The starting design is a 63-residue minibinder that lays one strand alongside a strand of its target, a MaoC-like domain-containing protein from a Lachnospiraceae bacterium.

Target sequence: MYFEDIKVGDRIEIPETRVDPQEMLEFSKKYNGALMHTDEKHAAASWAGRITSSGIYTFALMWGYYAPRNFCGEHEVAGTHLEMDFKKPVFAGDVLHGYAAVTGKKERNPYNGTIYVHLEVFNQDGELVLTSDSDDIAKRRPGQA

Starting binder sequence: HRGRLSFEEFLEEASKYVKLEIRRSPDDPFSYSIRIRALNDDDSDLEEGSYYFNKALLYAASI

Computed backbone of the complex, before any changes:
């Protein structure tokens, strides 16, 4: 969508997604090798009692559905702000679902505008595990000068 | 090599374009936040800012 076509309250549902144990571990070994995310013995002695997903992996798993389907589509220019708040531990085998919603928009110039997007992610028990607030710059329709 | 910048290289190059903040709850080891924001978002700098924005995200993944 162009900036003008995106409405506050627009919403994309993110379907149930299982945290695959092998993919979770591979991500952690590559990007976040902390023992709490990679070593069963260490994690068993920790507060969580199990290997946990790194927060960025949990975000990437849910964002991976949203990003190619984002509100701006082919008119996406860039993102300039991302905030992620990790609320609860996430484990392999957890089933996550969520949504992304447009919470605001602001004109930048004759060529583009900013869309504010809010993400919420829940586990199989209905617990909020992750929130995110971001912006995304969408093109304006040609001739809106 | 996985394409990751060293911490010193990241600080020198990225700090011109992005601000990265990580805050952890003192009461809960699993409650924390990561914030990445472009320092200059005018149209001439969007491409450069996006590059360093993505590098800051990869660095935050390692923490």

The binder's second strand pairs backbone to backbone with the target: binder Tyr32, Ile34, Ile36 and Ala38 hydrogen-bond to target Phe86, Met84, Leu82 and Thr80, respectively. In the preceding loop, binder Pro29 and Phe30 rest against target Trp47. The binder's second helix runs from target Arg108 at one end to target Tyr31 and Asn32 at the other. Every structure and outcome here is predicted, not measured.

## Trial 1: R35S

Problem: How does R35S compare with the starting design?

Solution: It is predicted to match it, so the start stays. On the binder's strand, Arg35 forms a salt bridge with target Glu83. Serine still lies against Glu83 and adds a hydrogen bond to target His81, which may offset the lost charge pair.

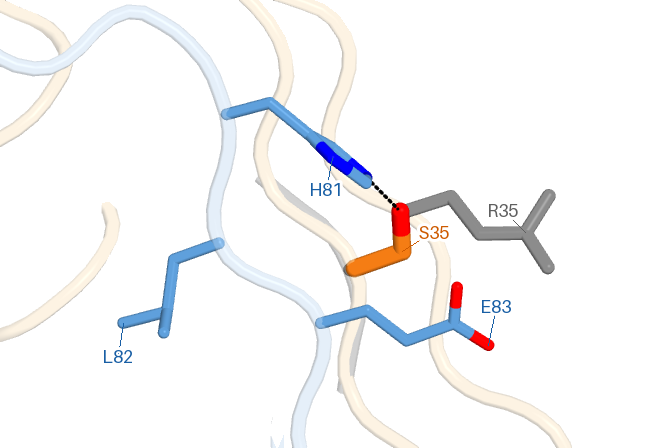
R35S beside target His81, Leu82 and Glu83, with the old side chain gray, the new one orange and target residues blue. Throughout, dashed lines are the polar contacts of just the one model drawn; only those that persist from model to model count as bonds in the text.

## Trial 2: I63L

Problem: What does I63L do to recognition of the target?

Solution: Predicted recognition looks essentially the same, and the replacement is dropped. The binder's last residue, Ile63, only grazes target Asn32, so there may be little to lose. Leucine cannot be placed reliably.

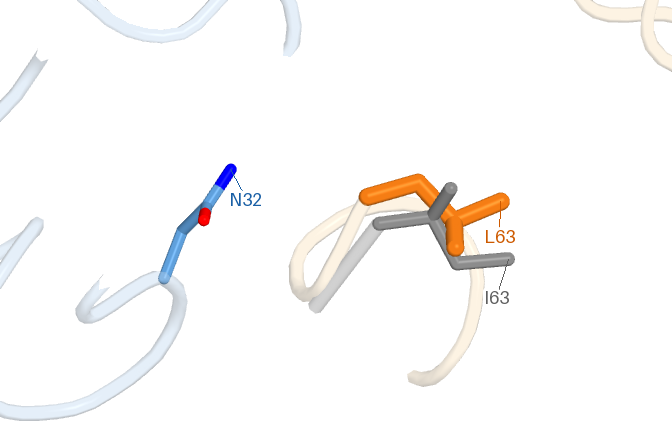
I63L near target Asn32.

## Trial 3: R37S/F53Y

Problem: Is binding up, down or flat after R37S/F53Y?

Solution: Flat, by prediction, and neither is kept. Binder Arg37 leans on target His81 from the strand, while Phe53 covers target Thr80, His81 and Leu82 from the helix. The new side chains have uncertain positions, so contacts cannot explain the tie.

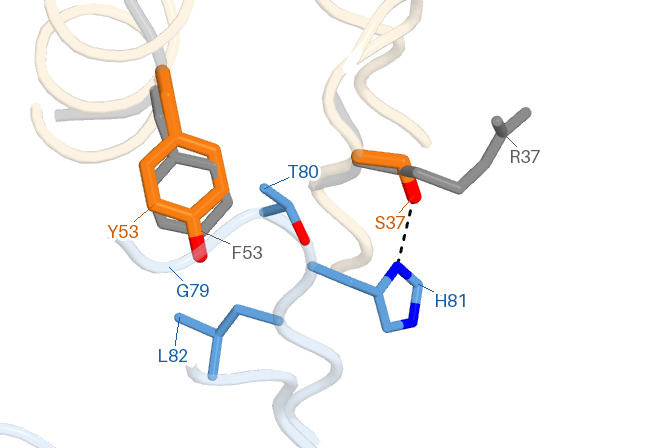
R37S/F53Y with target Gly79, Thr80, His81 and Leu82.

## Trial 4: A38I

Problem: Will A38I let the binder engage the target more strongly?

Solution: Yes, stronger binding is predicted, and this becomes the best design so far. Like alanine, isoleucine at this strand position makes a backbone hydrogen bond with target Thr80 and sits against it. Its larger, branched side chain plausibly buries more surface. Elsewhere, binder Ile63 gains a backbone hydrogen bond to target Asn32, and binder Phe30 leaves target Ala48.

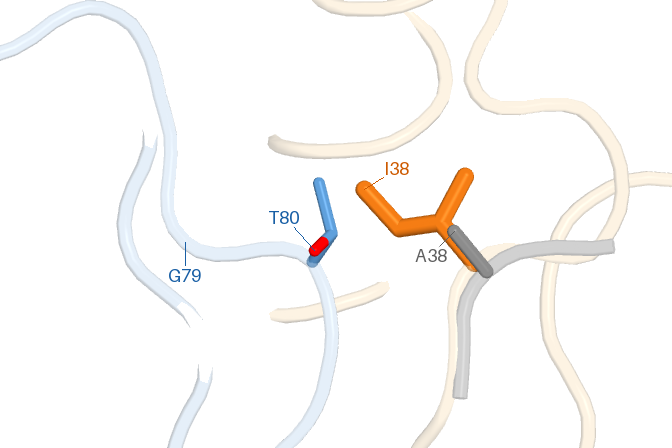
A38I beside target Gly79 and Thr80.

## Trial 5: D41Y

Problem: Would D41Y help or hurt the interaction?

Solution: It is expected to hurt, so aspartate stays. In the best design so far, the binder's loop residue Asp41 holds target Arg108 through a backbone hydrogen bond and a salt bridge. Tyrosine has no dependable placement, and its lack of a negative charge probably contributes to the decline.

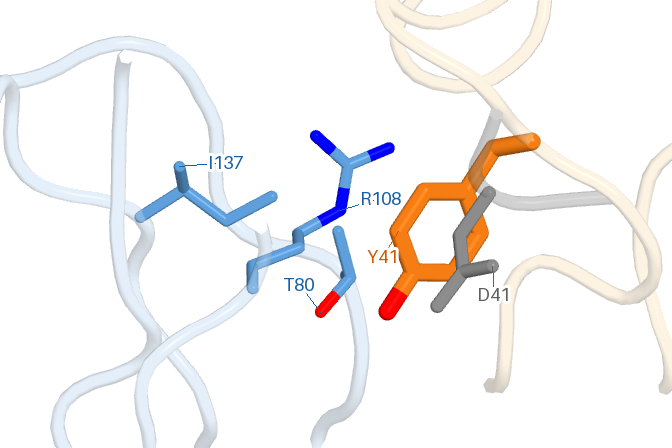
D41Y with target Thr80, Arg108 and Ile137.

## Trial 6: L46A

Problem: How does L46A fare against the best design so far?

Solution: It is predicted to underperform and is set aside. Leu46, on the binder's second helix, makes a hydrophobic contact with target Ile137. Where alanine settles is unclear, but a lone methyl group is probably too short to fill that space.

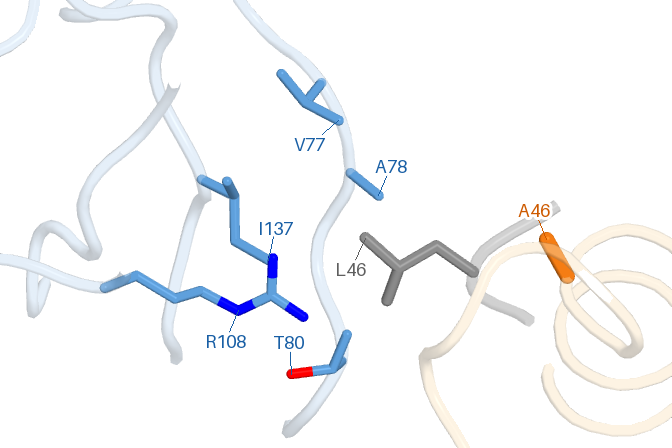
L46A among target Val77, Ala78, Thr80, Arg108 and Ile137.

## Trial 7: I34H

Problem: How well does the binder recognise the target after I34H?

Solution: Predicted recognition suffers badly, and isoleucine stays. Binder Ile34 pairs its backbone with target Met84 and nestles among target Ile56, Met84 and Phe86. Histidine cannot be positioned with confidence. Its polar ring likely suits this oily patch poorly, since burying polar atoms without partners costs energy.

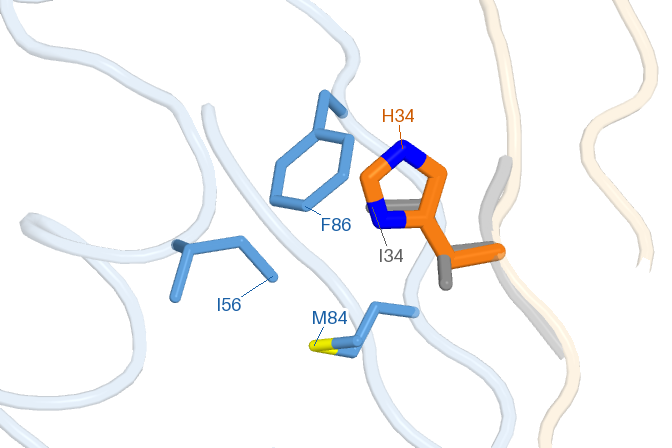
I34H with target Ile56, Met84 and Phe86.

## Trial 8: S62Q

Problem: Does S62Q send binding up, send it down or leave it flat?

Solution: Up, in the prediction, so S62Q joins A38I. At the end of the binder's helix, Ser62 by now only brushes target Tyr31 and Asn32, whereas Gln62 makes a backbone hydrogen bond to Asn32. Glutamine favors helices more than serine does and may steady this last turn.

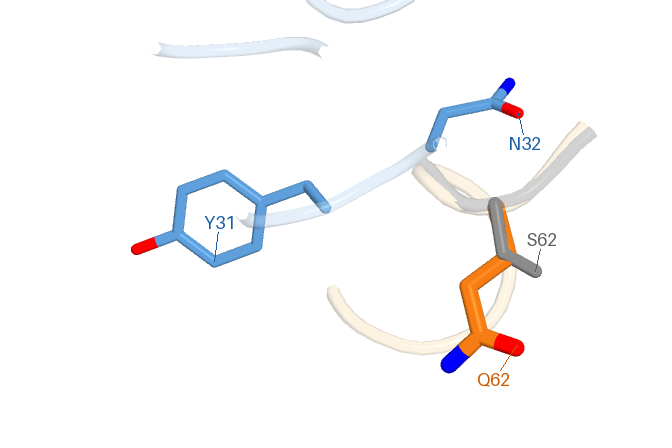
S62Q beside target Tyr31 and Asn32.

## Trial 9: L46A/Q62E

Problem: Will the binder hold the target more strongly with L46A/Q62E?

Solution: No, it is predicted to hold far less strongly, and both are discarded. Binder Leu46 meets target Ile137 and binder Gln62 bonds to target Asn32, but neither successor has a clear position. L46A already hurts alone. The steeper fall suggests an added cost from glutamate's charge, though Q62E is not tested separately.

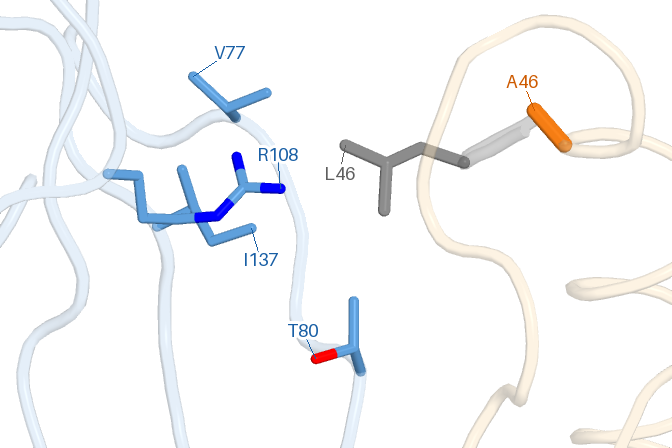
L46A with target Val77, Thr80, Arg108 and Ile137.

## Trial 10: F53V/A61M

Problem: Does F53V/A61M help the interaction or hurt it?

Solution: It hurts the modelled interaction and is not kept. On the binder's helix, Val53 merely skims target Gly79 and Thr80, where phenylalanine covers Thr80 through Leu82. Met61 keeps alanine's contact with target Ile56 and reaches target Tyr31, but loses the backbone hydrogen bond to target Asn32. Binder Leu57 picks up target Leu82 and Met84, and binder Phe30 trades target Lys88 for Ala48. The losses seem to outweigh the gains, and either replacement could be responsible.

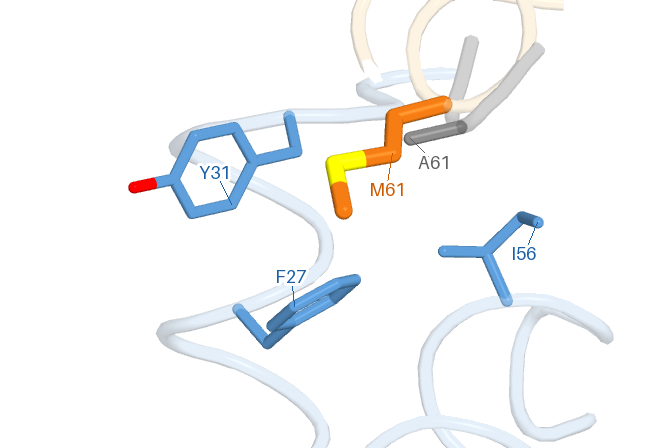
A61M near target Phe27, Tyr31 and Ile56.

## Trial 11: A61I/Q62W

Problem: Where does A61I/Q62W stand relative to the best design so far?

Solution: It is predicted to fall far behind, and both are dropped. Binder Ile61 retains the contacts with target Ile56 and Asn32 and adds target Tyr31. Trp62 loses glutamine's backbone hydrogen bond and hardly reaches Asn32, while binder Phe30 leaves target Lys88. Two bulkier residues may crowd the helix end, but their effects cannot be separated.

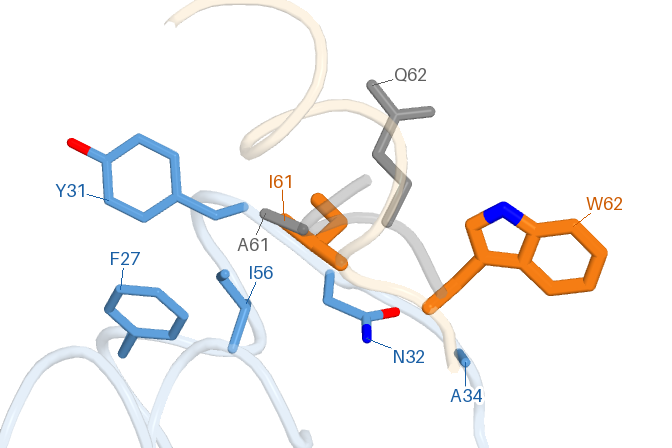
A61I/Q62W with target Phe27, Tyr31, Asn32, Ala34 and Ile56.

## Trial 12: I36L/L58A

Problem: What happens to recognition with I36L/L58A?

Solution: Computed recognition suffers, so neither is carried forward. On the binder's strand, Leu36 preserves the backbone pairing with target Leu82. On its helix, Ala58 gives up leucine's faint touch on target Tyr31, and Leu57 gains contact with Leu82. These small shifts do not explain the decline or single out either replacement.

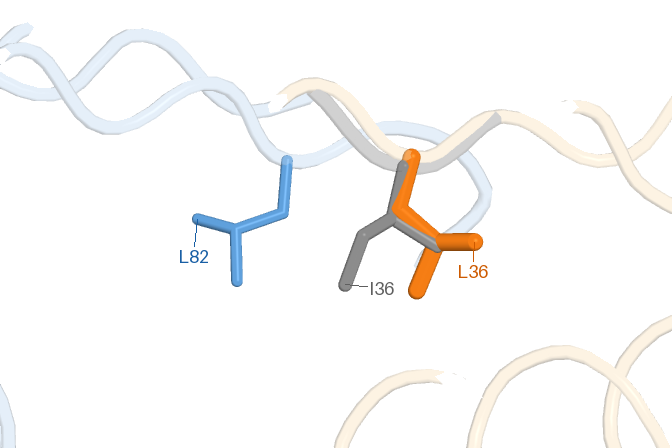
I36L beside target Leu82.

## Trial 13: Y32L

Problem: Up, down or flat: where does binding go with Y32L?

Solution: Down, as modelled, so tyrosine stays. Leucine keeps this strand position's backbone pairing and packing with target Phe86, but has no hydroxyl to continue the hydrogen bond to the backbone of target Gly55. That loss is the likely cause. Next door, binder Ser33 switches from resting against target Asp85 to hydrogen-bonding with it.

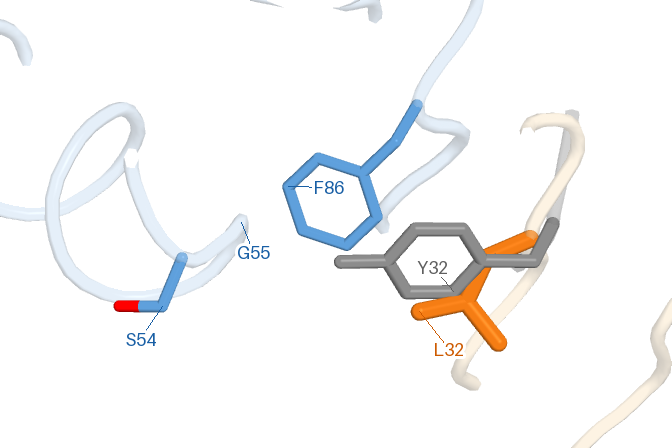
Y32L with target Ser54, Gly55 and Phe86.

## Trial 14: F30Y

Problem: Will F30Y make the binder engage more strongly?

Solution: No, about as strongly by prediction, and the best design so far is unchanged. In the binder's loop, tyrosine keeps phenylalanine's contacts with target Trp47, Lys88 and Pro89 and adds target Lys87. Binder Ser31 also gains a hydrogen bond to the Lys87 backbone. Extra contacts need not mean a better design.

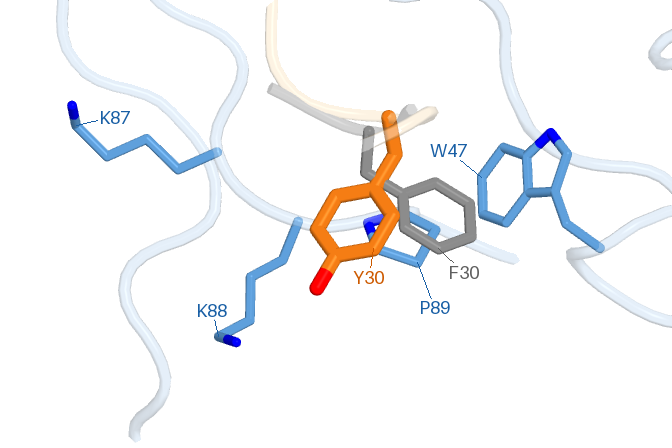
F30Y among target Trp47, Lys87, Lys88 and Pro89.

## Trial 15: F30Y/I63F

Problem: Would the interaction be helped or hurt by F30Y/I63F?

Solution: Helped, according to the prediction, and both are kept. Binder Tyr30 and Ser31 again add their contacts with target Lys87. Phe63 loses isoleucine's backbone hydrogen bond to target Asn32 and only grazes it. Because F30Y alone is neutral, I63F appears to matter, by itself or together with Tyr30, but its contacts do not show why.

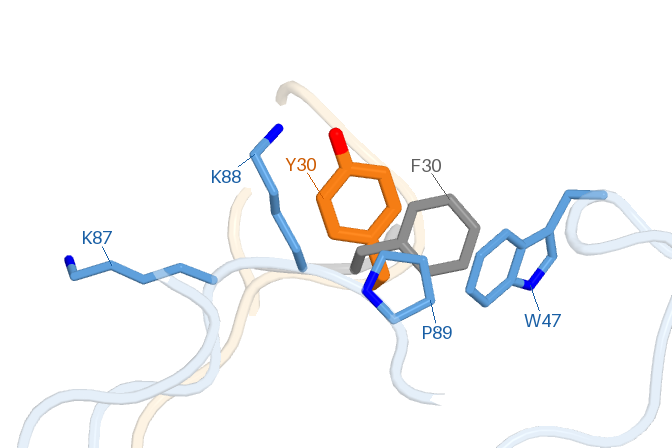
F30Y with target Trp47, Lys87, Lys88 and Pro89.

## Trial 16: R35S

Problem: How does R35S perform when made in the best design so far?

Solution: It is predicted to outperform that design and is kept. Binder Ser35 again exchanges the salt bridge with target Glu83 for a hydrogen bond to target His81, while staying against Glu83. The same exchange is neutral in the starting design, so the benefit seems to depend on the intervening replacements in a way these contacts do not reveal.

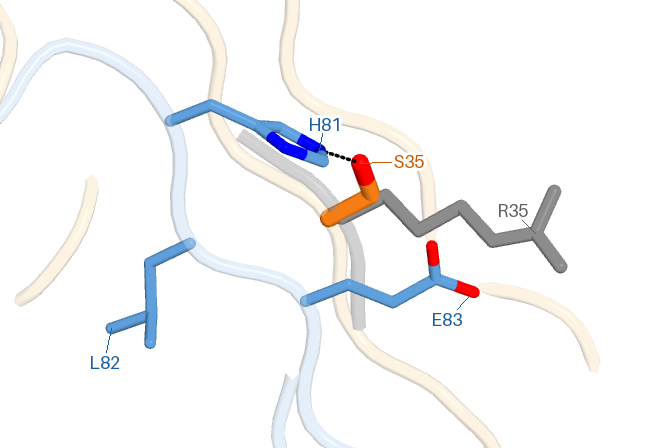
R35S beside target His81, Leu82 and Glu83.

## What this target wants

The best design overall carries F30Y/R35S/A38I/S62Q/I63F. Its interface is modelled with confidence, and it is predicted to bind far better than the start.

Final binder sequence: HRGRLSFEEFLEEASKYVKLEIRRSPDDPYSYSISIRILNDDDSDLEEGSYYFNKALLYAAQF

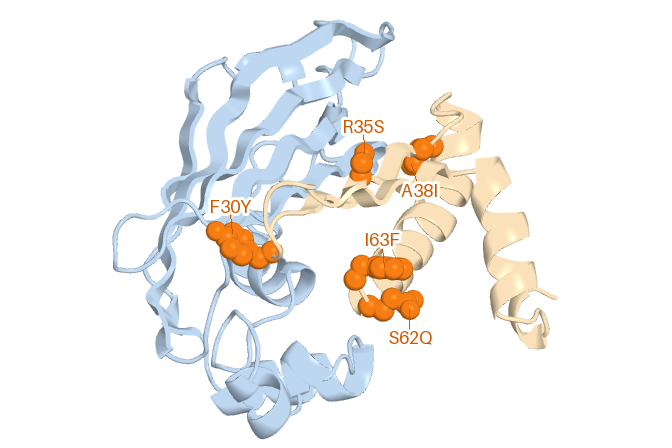
The whole final complex, with the target pale blue, the binder pale orange and side chains that differ from the start as orange spheres.

The predictions favor a binder strand that pairs with target Thr80 through Phe86 using positions 32, 34, 36 and 38. Along it, they prefer tyrosine at 32 to reach target Gly55, hydrophobic isoleucine at 34, and isoleucine over alanine at 38. Small, polar Ser35 helps once the other replacements are present. In the preceding loop, an aromatic ring at 30 lies against target Trp47 and Pro89.

Beyond the strand, the favored binder offers acidic Asp41 and Asp43 to target Arg108, hydrophobic Leu46 to target Ile137, and an aromatic ring at 53 to the target's strand. It ends with small Ala61 and helix-friendly Gln62, both bonded to target Asn32, followed by Phe63, whose benefit is seen in the company of Tyr30.

The predictions argue most clearly against histidine at binder position 34, and also against tyrosine at 41, alanine at 46 and leucine at 32. Judged only as pairs, L46A/Q62E and the bulky A61I/Q62W are strongly disfavored, and F53V/A61M and I36L/L58A also lower predicted binding.